# Interface mutations in a minibinder against a DUF4279 domain protein

The binder covered a patch of β-strands and the adjoining loops on a DUF4279 domain-containing protein from Cytophagales. The strands presented mainly tyrosines and acidic side chains. One flanking loop mixed aromatic and basic residues, and the C-terminal tail was largely acidic. All structures and effects described here were predicted, and none rests on a binding measurement.

Target sequence: MPAAHSYVYFALQGHDFDPAEVTRRLGTEPTAAWRRGDKLRYNPSAKYACWQWQTRPAALLLDELVTQVVARFEDHAPAIVGLKQQFGLDSVLEIVLYVDVNDEAPAPALGHDLRTISFLYRTQTTTDVDIYRYDSREEE

Starting binder, 83 residues: MKTSKELIKRVNEKFKDVELKKYPGKYDNDRILVRYKKNGKEIVNPARREKLLEFLPKKVRKYILKEFGLKDEEQIVDLLFKD

Structure prediction before any mutation:
Amino acid sequence: MPAAHSYVYFALQGHDFDPAEVTRRLGTEPTAAWRRGDKLRYNPSAKYACWQWQTRPAALLLDELVTQVVARFEDHAPAIVGLKQQFGLDSVLEIVLYVDVNDEAPAPALGHDLRTISFLYRTQTTTDVDIYRYDSREEE
Amino acid sequence: MKTSKELIKRVNEKFKDVELKKYPGKYDNDRILVRYKKNGKEIVNPARREKLLEFLPKKVRKYILKEFGLKDEEQIVDLLFKD
Repeated sequence: MPAAHSYVYFALQGHDFDPAEVTRRLGTEPTAAWRRGDKLRYNPSAKYACWQWQTRPAALLLDELVTQVVARFEDHAPAIVGLKQQFGLDSVLEIVLYVDVNDEAPAPALGHDLRTISFLYRTQTTTDVDIYRYDSREEE
Repeated sequence: MKTSKELIKRVNEKFKDVELKKYPGKYDNDRILVRYKKNGKEIVNPARREKLLEFLPKKVRKYILKEFGLKDEEQIVDLLFKD
């Protein structure tokens, strides 16, 4: 298995809303967006709508990836709150973390600084972490 | 009629070194917990739709395609995440 790289995204999710309105209000393009009913890879019909912005997967420290997201969105916190209220959305900071089970590989560190905590609190954004384990000693 | 419950049951019965379990989520973020053994280590990954085939062992994917008469691996994901 080739070396996997972690990534982080910020997402607004709800039953149904127009992601183009989010793009307009935030002044930034999503990396992915869809509406309820859209066909996605591995999902023939989305049950919910989503607007998300994701870091490129990278061999960076997790706090560097989180900082890319926070830096992009922290100045938009009032707009994010407004969108959430107007459209009944939830917001999430998602961390997709790859962990190498090779005993010689260092374990990743994950924590949040006060800048990140402030952004999450101001926007009422939850955090979620998906941890995928792989073995770098296996085929590539 | 093919169901995700039947698929999971058959995989868990067929392979002693593999276990699948539904792990519900919010906003299409359901996961299939994939437990398998490789090189003497137990690996457990709560795989979302877009990650499932990356972590579902090849032998299991081949078995499902044949046993359930599926045409491609994308249909495996569709069936496993079916309500």

Each variant was made from, and compared with, the best binder so far, called the parent sequence. All mutations were in the binder.

## 1. Leu53→Pro

Leu53, in a binder loop, rested against target Tyr42. With proline there, predicted affinity was about the same, and the parent sequence was kept. Proline also lay against Tyr42, suggesting that either nonpolar side chain could supply this contact.

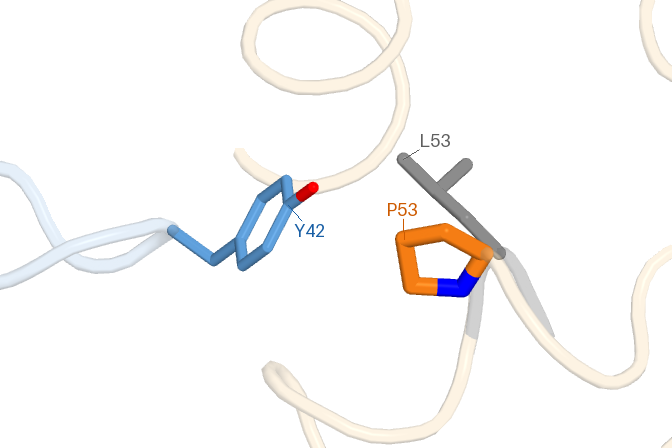
Leu53→Pro beside target Tyr42, with the old side chain in gray, the new one in orange and target residues in blue. The close-ups each come from a single predicted structure, whose polar contacts are dashed; some don't hold up in repeat predictions, and the text doesn't count them.

## 2. Tyr27→Phe and Glu54→His

Binder loop residue Tyr27 packed against target Gln13, Gly14, Tyr48 and Asp90 and hydrogen-bonded to Asp90, while Glu54, in another loop, grazed target Met1 and Tyr98. The variant scored below the parent sequence and was dropped. It could not be placed reliably on the target, so the contacts offered no explanation, and neither mutation could be blamed alone.

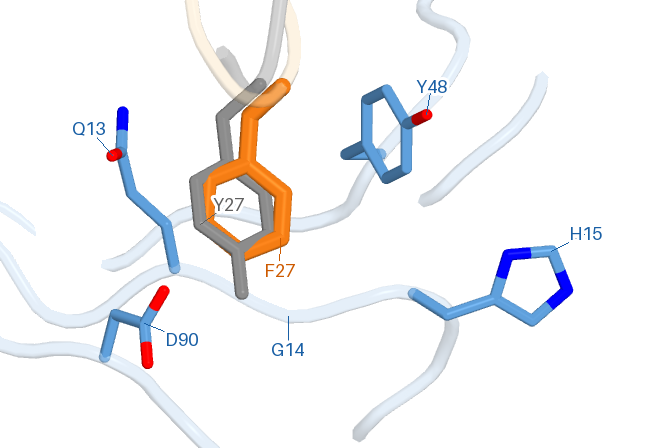
Tyr27→Phe with target Gln13, Gly14, Tyr48 and Asp90.

## 3. Lys38→Asn and Lys51→Val

Lys38, on the binder's second strand, touched target Glu138. Binder loop residue Lys51 hydrogen-bonded to target Tyr7 and Tyr98 and lay against Tyr7 and Tyr132. The pair left predicted affinity essentially unchanged and was not retained. Asn38 added a hydrogen bond to target Asp135, whereas Val51 kept only the contact with target Tyr132, so gains and losses may have cancelled.

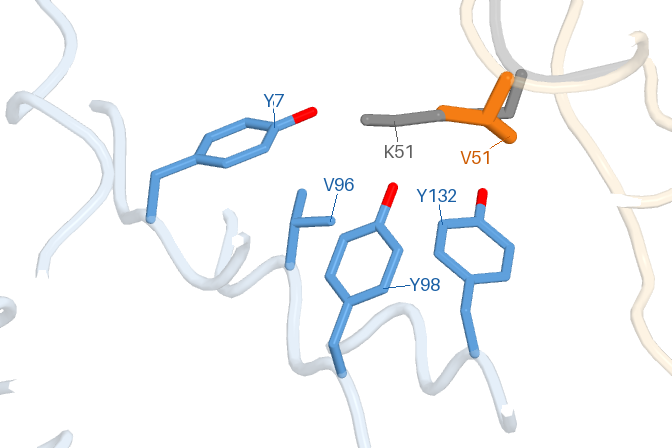
Lys51→Val among target Tyr7, Val96, Tyr98 and Tyr132.

## 4. Glu54→Ser

Binder Glu54 made only glancing contact with target Met1 and Tyr98. The serine variant scored level with the parent sequence, which stayed in place. Serine found no lasting partner, implying that the glutamate had contributed little.

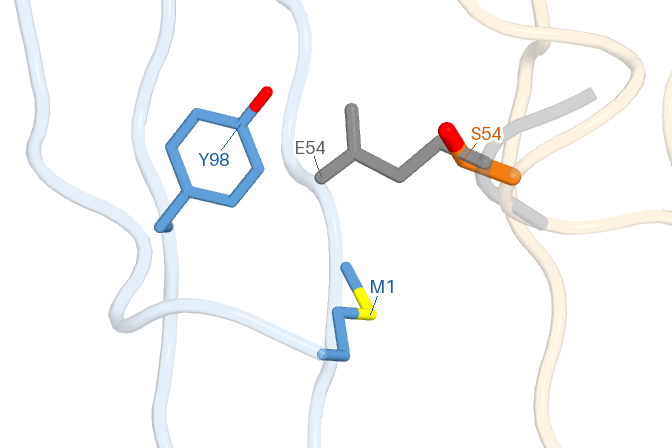
Glu54→Ser near target Met1 and Tyr98.

## 5. Lys51→Tyr

Tyrosine replaced the binder lysine that reached among target Tyr7, Tyr98 and Tyr132. Predicted affinity was lower, and the mutation was discarded. No dependable binding geometry emerged. Since the smaller valine had been tolerated in variant 3, tyrosine may have been too bulky for a site already lined with rings.

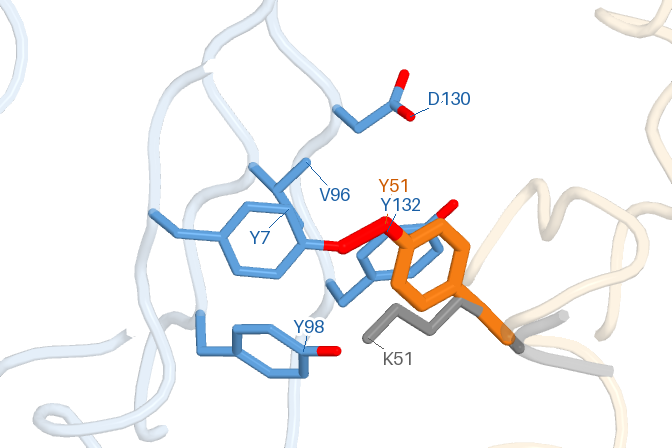
Lys51→Tyr with target Tyr7, Val96, Tyr98, Asp130 and Tyr132.

## 6. Pro46→Met and Phe55→Leu

Pro46, on the binder's third strand, formed a backbone hydrogen bond to target Tyr132, and binder loop residue Phe55 packed against target Met1, Tyr98 and Tyr132. This variant scored about even with the parent sequence and was set aside. Met46 only brushed Tyr132, and Leu55 kept that tyrosine as its sole partner. The full aromatic ring at position 55 appeared dispensable in this combination.

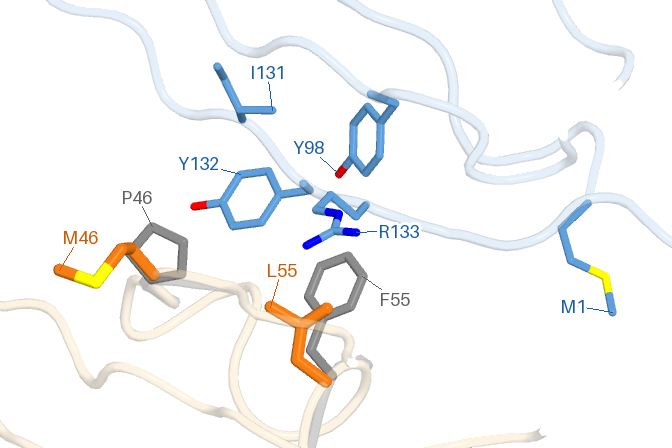
Pro46→Met and Phe55→Leu with target Met1, Tyr98, Ile131, Tyr132 and Arg133.

## 7. Arg31→Asp and Asp78→Ser

Arg31, on the binder's second strand, formed salt bridges with target Asp128 and Asp130, and Asp78, on its third helix, touched target Pro44. Predicted affinity hardly moved, so the parent sequence was kept. Neither new residue held a contact, but binder Lys26 left target Asp90 to pair with Asp128 and Asp130, which probably compensated for the charge reversal.

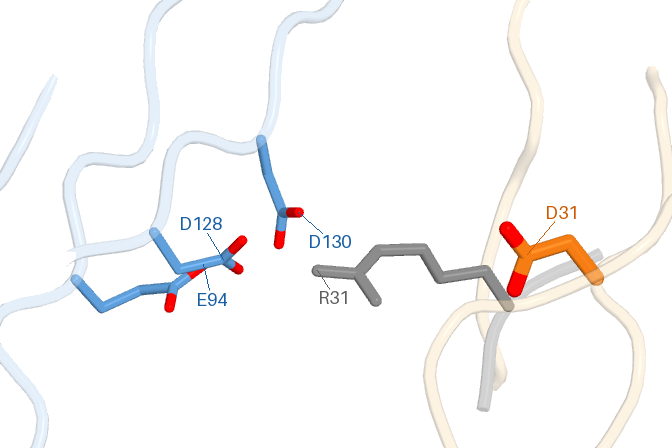
Arg31→Asp with target Glu94, Asp128 and Asp130.

## 8. Lys22→Pro and Glu54→Asp

Lys22, on the binder's first strand, had no persistent target contact, and binder Glu54 skimmed target Met1 and Tyr98. The variant scored below the parent sequence and was rejected. Its placement on the target was uncertain. Proline lacks the backbone NH used in strand pairing and may have disturbed the fold, although its effect was not isolated.

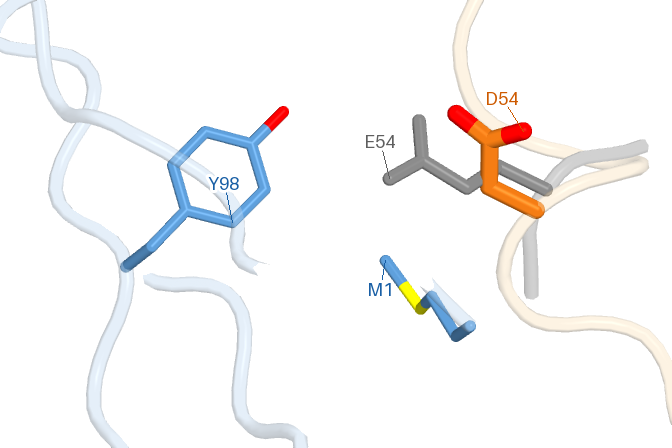
Glu54→Asp near target Met1 and Tyr98.

## 9. Asn45→Gly

Asn45, on the binder's third strand, lay against target Tyr132 and hydrogen-bonded to the backbone of Arg133. Removing its side chain made no clear difference to predicted affinity, and the mutation was not kept. Glycine only grazed target Ile131 and Arg133, so the asparagine's contacts seemed nonessential.

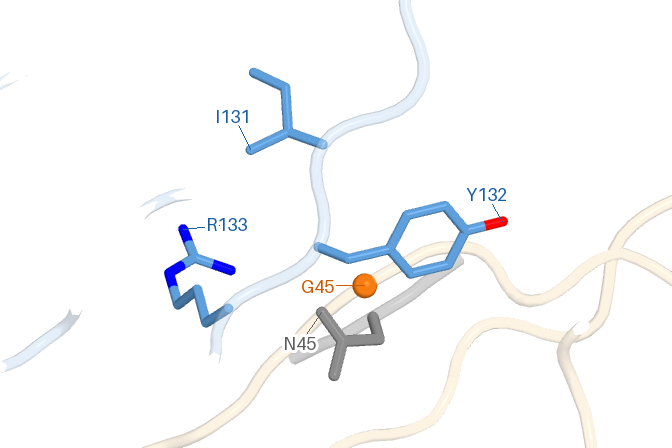
Asn45→Gly alongside target Ile131, Tyr132 and Arg133.

## 10. Tyr27→Val

Valine replaced the binder tyrosine that contacted target Gln13, Gly14, Tyr48 and Asp90. The variant scored on a par with the parent sequence and was not adopted. Valine made no stable contact, and neighbouring binder Asp28 traded its hydrogen bonds to the target backbone for a salt bridge with target Lys47. Loss of the tyrosine hydroxyl alone was therefore unlikely to explain variant 2.

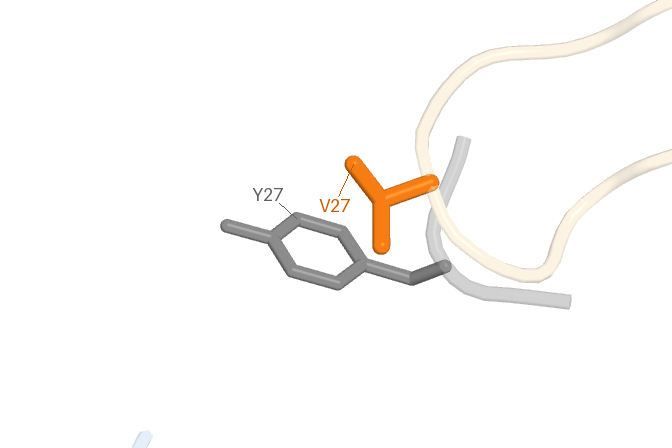
Tyr27→Val, with the old binder laid onto the new pose and no target residue close enough to draw.

## 11. Lys38→Gln and Lys51→His

Binder Lys38 contacted target Glu138, and binder Lys51 sat among target Tyr7, Tyr98 and Tyr132. Predicted affinity was higher, and the variant became the parent sequence.

Gln38 packed against target Glu139, while His51 preserved the lysine's hydrogen bonds and packing. Binder Arg48 gained a backbone hydrogen bond to target Tyr132 as binder Pro46 lost its own, and binder Glu54 bonded to target Tyr98. A compact polar ring plausibly suited the tyrosine cluster, but this variant could not separate the effects of the two mutations.

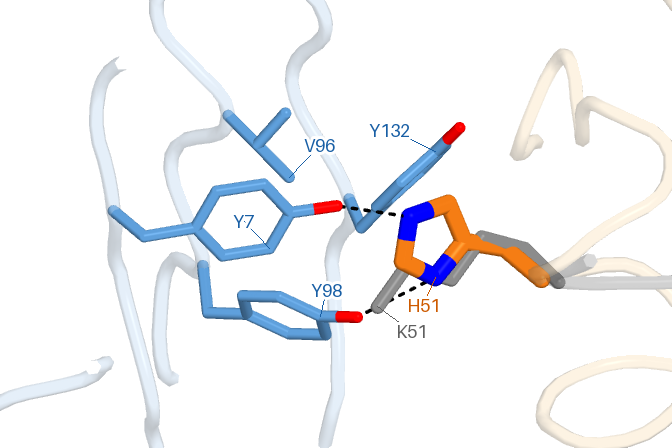
Lys51→His among target Tyr7, Val96, Tyr98 and Tyr132.

## 12. Arg31→Phe and Ile43→Tyr

Binder Arg31 paired with target Asp128 and Asp130, and Ile43, on the binder's third strand, rested on target Arg133. The combination scored below the parent sequence and was dropped. Phe31 had no regular partner, Tyr43 made only marginal contacts, and binder Asp28 lost its hold on target Lys47 and Tyr48. Losing the salt bridges without the compensation seen in variant 7 may have mattered, as may the added bulk at position 43.

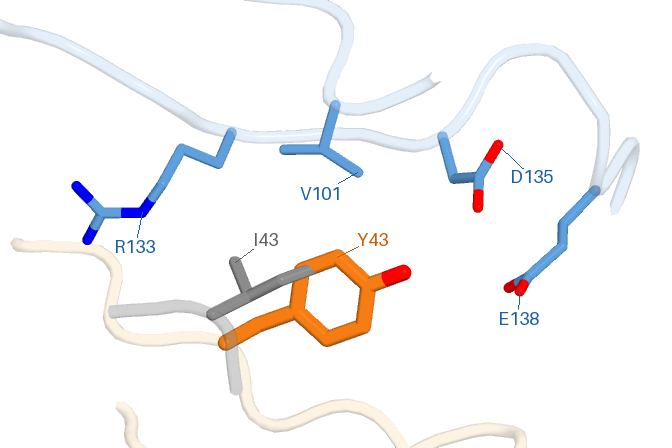
Ile43→Tyr with target Val101, Arg133, Asp135 and Glu138.

## 13. Pro46→Lys

In this parent sequence, binder Pro46 only skirted target Ile131 and Tyr132. With lysine, predicted affinity was far higher, and the mutation was carried forward.

Lys46 itself scarcely touched Tyr132, so direct contacts did not explain the large gain. Removing proline may have relaxed the strand, but methionine had brought no gain in variant 6, albeit alongside another mutation. Longer-range attraction between the added positive charge and the acidic target face was another possibility.

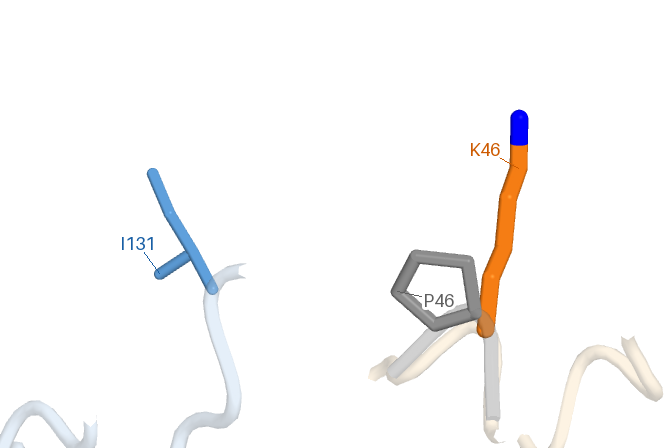
Pro46→Lys near target Ile131.

## 14. Arg48→Lys

Binder loop residue Arg48 formed salt bridges with target Glu94, Asp128 and Asp130, a hydrogen bond to Tyr9 and a backbone hydrogen bond to Tyr132. Lysine gave much the same predicted affinity, and arginine was retained. Lys48 lost the links to Tyr9 and Asp128 but kept the rest, suggesting that the guanidinium group was not required.

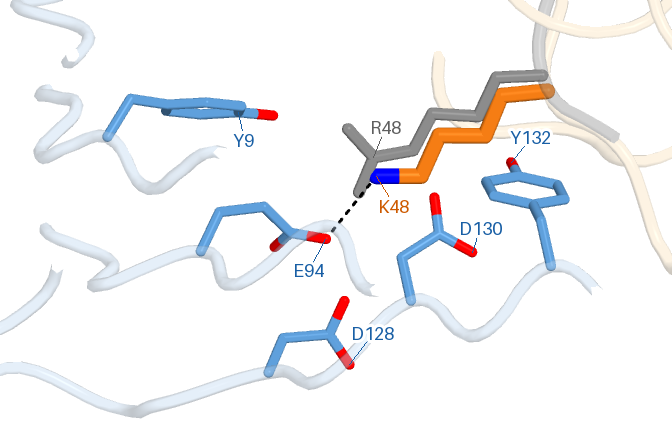
Arg48→Lys with target Tyr9, Glu94, Asp128, Asp130 and Tyr132.

## 15. Asp28→Ser

Binder loop residue Asp28 lay against target Ala46 and Lys47 and hydrogen-bonded to the backbone of Lys47 and Tyr48. The variant scored below the parent sequence and was discarded. Serine barely reached Lys47, and binder Tyr27 lost its packing on target Gln13 and Gly14 and its hydrogen bond to Asp90. The carboxylate, a good acceptor for backbone NH groups, probably anchored this binder loop.

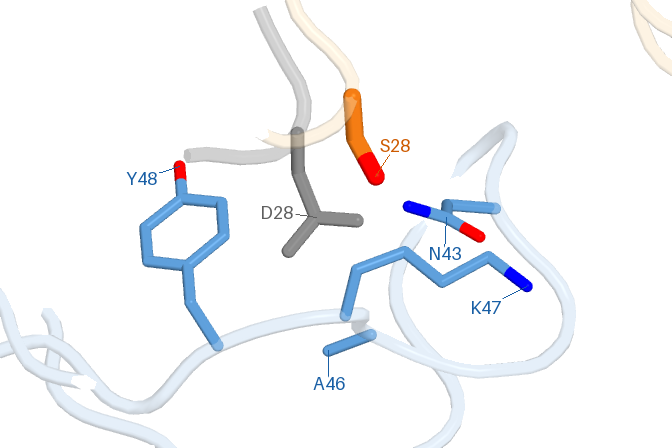
Asp28→Ser beside target Asn43, Ala46, Lys47 and Tyr48.

## 16. Gln38→Lys

This mutation restored the original lysine where binder Gln38 contacted target Glu139. Predicted affinity was lower, so glutamine stayed. Lys38 only grazed target Glu138, binder Asn39 lost its hydrogen bond to target Asp135, and binder Lys41 lost its links to target Val101 and Asp103. Despite the tail's negative charge, neutral glutamine apparently seated this region better, and it had probably contributed to the gain in variant 11.

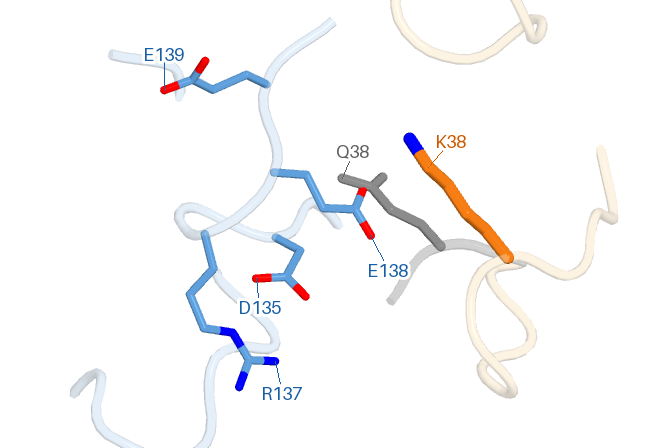
Gln38→Lys with target Asp135, Arg137, Glu138 and Glu139.

## 17. Arg48→Pro

Proline replaced the binder arginine that engaged target Tyr9, Glu94, Asp128, Asp130 and Tyr132. The variant scored roughly equal to the parent sequence and was not taken forward. Pro48 simply packed against Tyr132. Binder Arg31 gained a hydrogen bond to that tyrosine and binder Asp28 gained one to target Asn43, while binder Lys26 and Tyr27 lost contacts. This rearrangement may have offset the missing salt bridges.

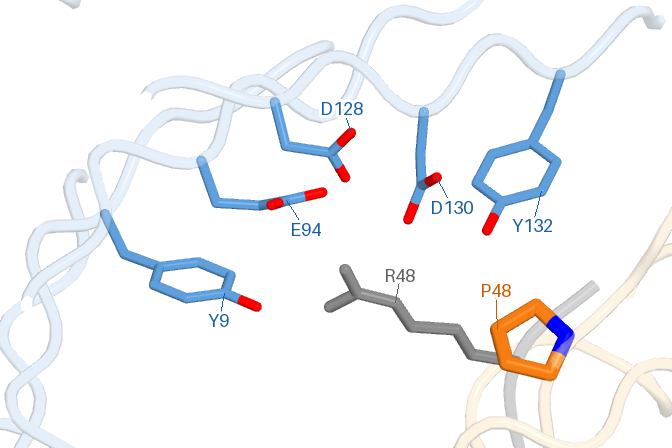
Arg48→Pro with target Tyr9, Glu94, Asp128, Asp130 and Tyr132.

## 18. Asp78→Trp

Asp78, on the binder's third helix, touched only target Pro44. The tryptophan variant scored above the parent sequence and replaced it.

Trp78 packed against target Lys39, Tyr42 and Pro44 and hydrogen-bonded to the backbone of Arg41, against which binder Glu74 now also packed. The broad indole ring, with its NH donor, probably covered this target loop in a way that neither aspartate nor the serine of variant 7 could.

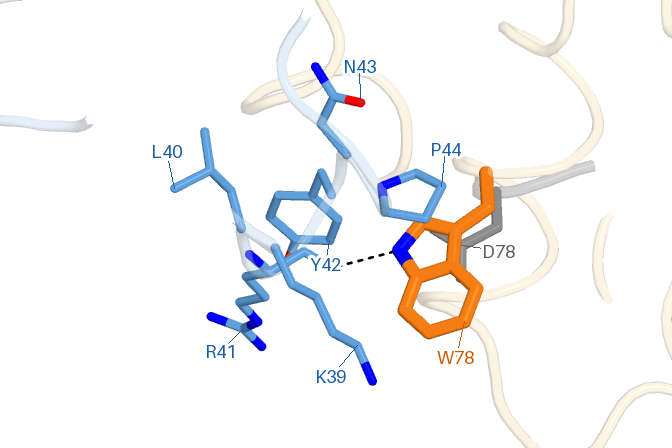
Asp78→Trp beside the target loop from Lys39 to Pro44.

## 19. Lys46→Arg

Binder Lys46 made only faint contact with target Tyr132. Arginine produced no appreciable change in predicted affinity, and lysine was kept. The new side chain touched Tyr132 just as lightly, consistent with a role for charge or backbone shape rather than a specific contact.

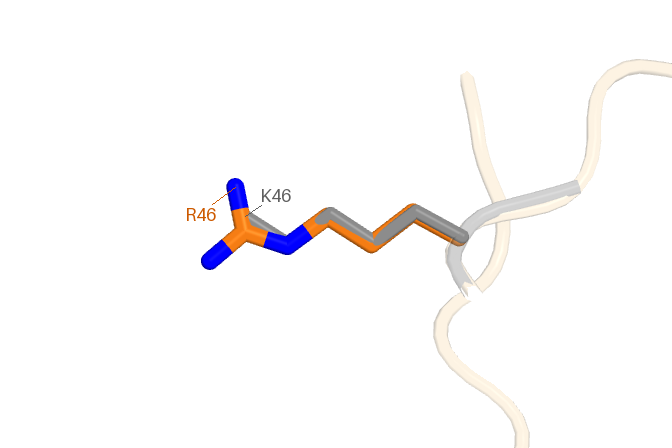
Lys46→Arg, with no target residue close enough to draw.

## Final design and preferences of the target

Variant 18 was the best design overall. It carried Lys38→Gln, Pro46→Lys, Lys51→His and Asp78→Trp. Its predicted affinity was far higher than that of the starting binder, and its interface was modelled with confidence.

Final sequence: MKTSKELIKRVNEKFKDVELKKYPGKYDNDRILVRYKQNGKEIVNKARREHLLEFLPKKVRKYILKEFGLKDEEQIVWLLFKD

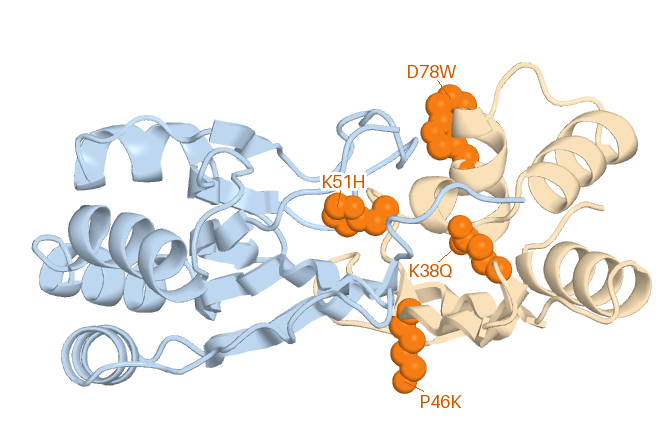
The whole final complex, with the target in pale blue, the binder in pale orange and side chains that differ from the start as orange spheres.

The predictions favored lysine or arginine at binder position 46, where replacing proline with lysine gave the largest gain despite little direct contact. They also favored tryptophan at 78 against the target loop around Tyr42, glutamine over lysine at 38 beside the acidic tail, and aspartate at 28 to hold the backbone of target Lys47 and Tyr48. Histidine at 51 fitted the target's tyrosine cluster, although its own benefit was never isolated.

Binder Arg31 and Arg48 paired with the target's acidic strands, but each could be replaced when other contacts rearranged. Binder positions 27, 45, 53, 54 and 55 each tolerated a smaller side chain in at least one variant.

The predictions argued against serine at 28, lysine at 38, proline at 46 and tyrosine at 51. They also disfavored three pairs whose members were not tested separately: Tyr27→Phe with Glu54→His, Lys22→Pro with Glu54→Asp, and Arg31→Phe with Ile43→Tyr.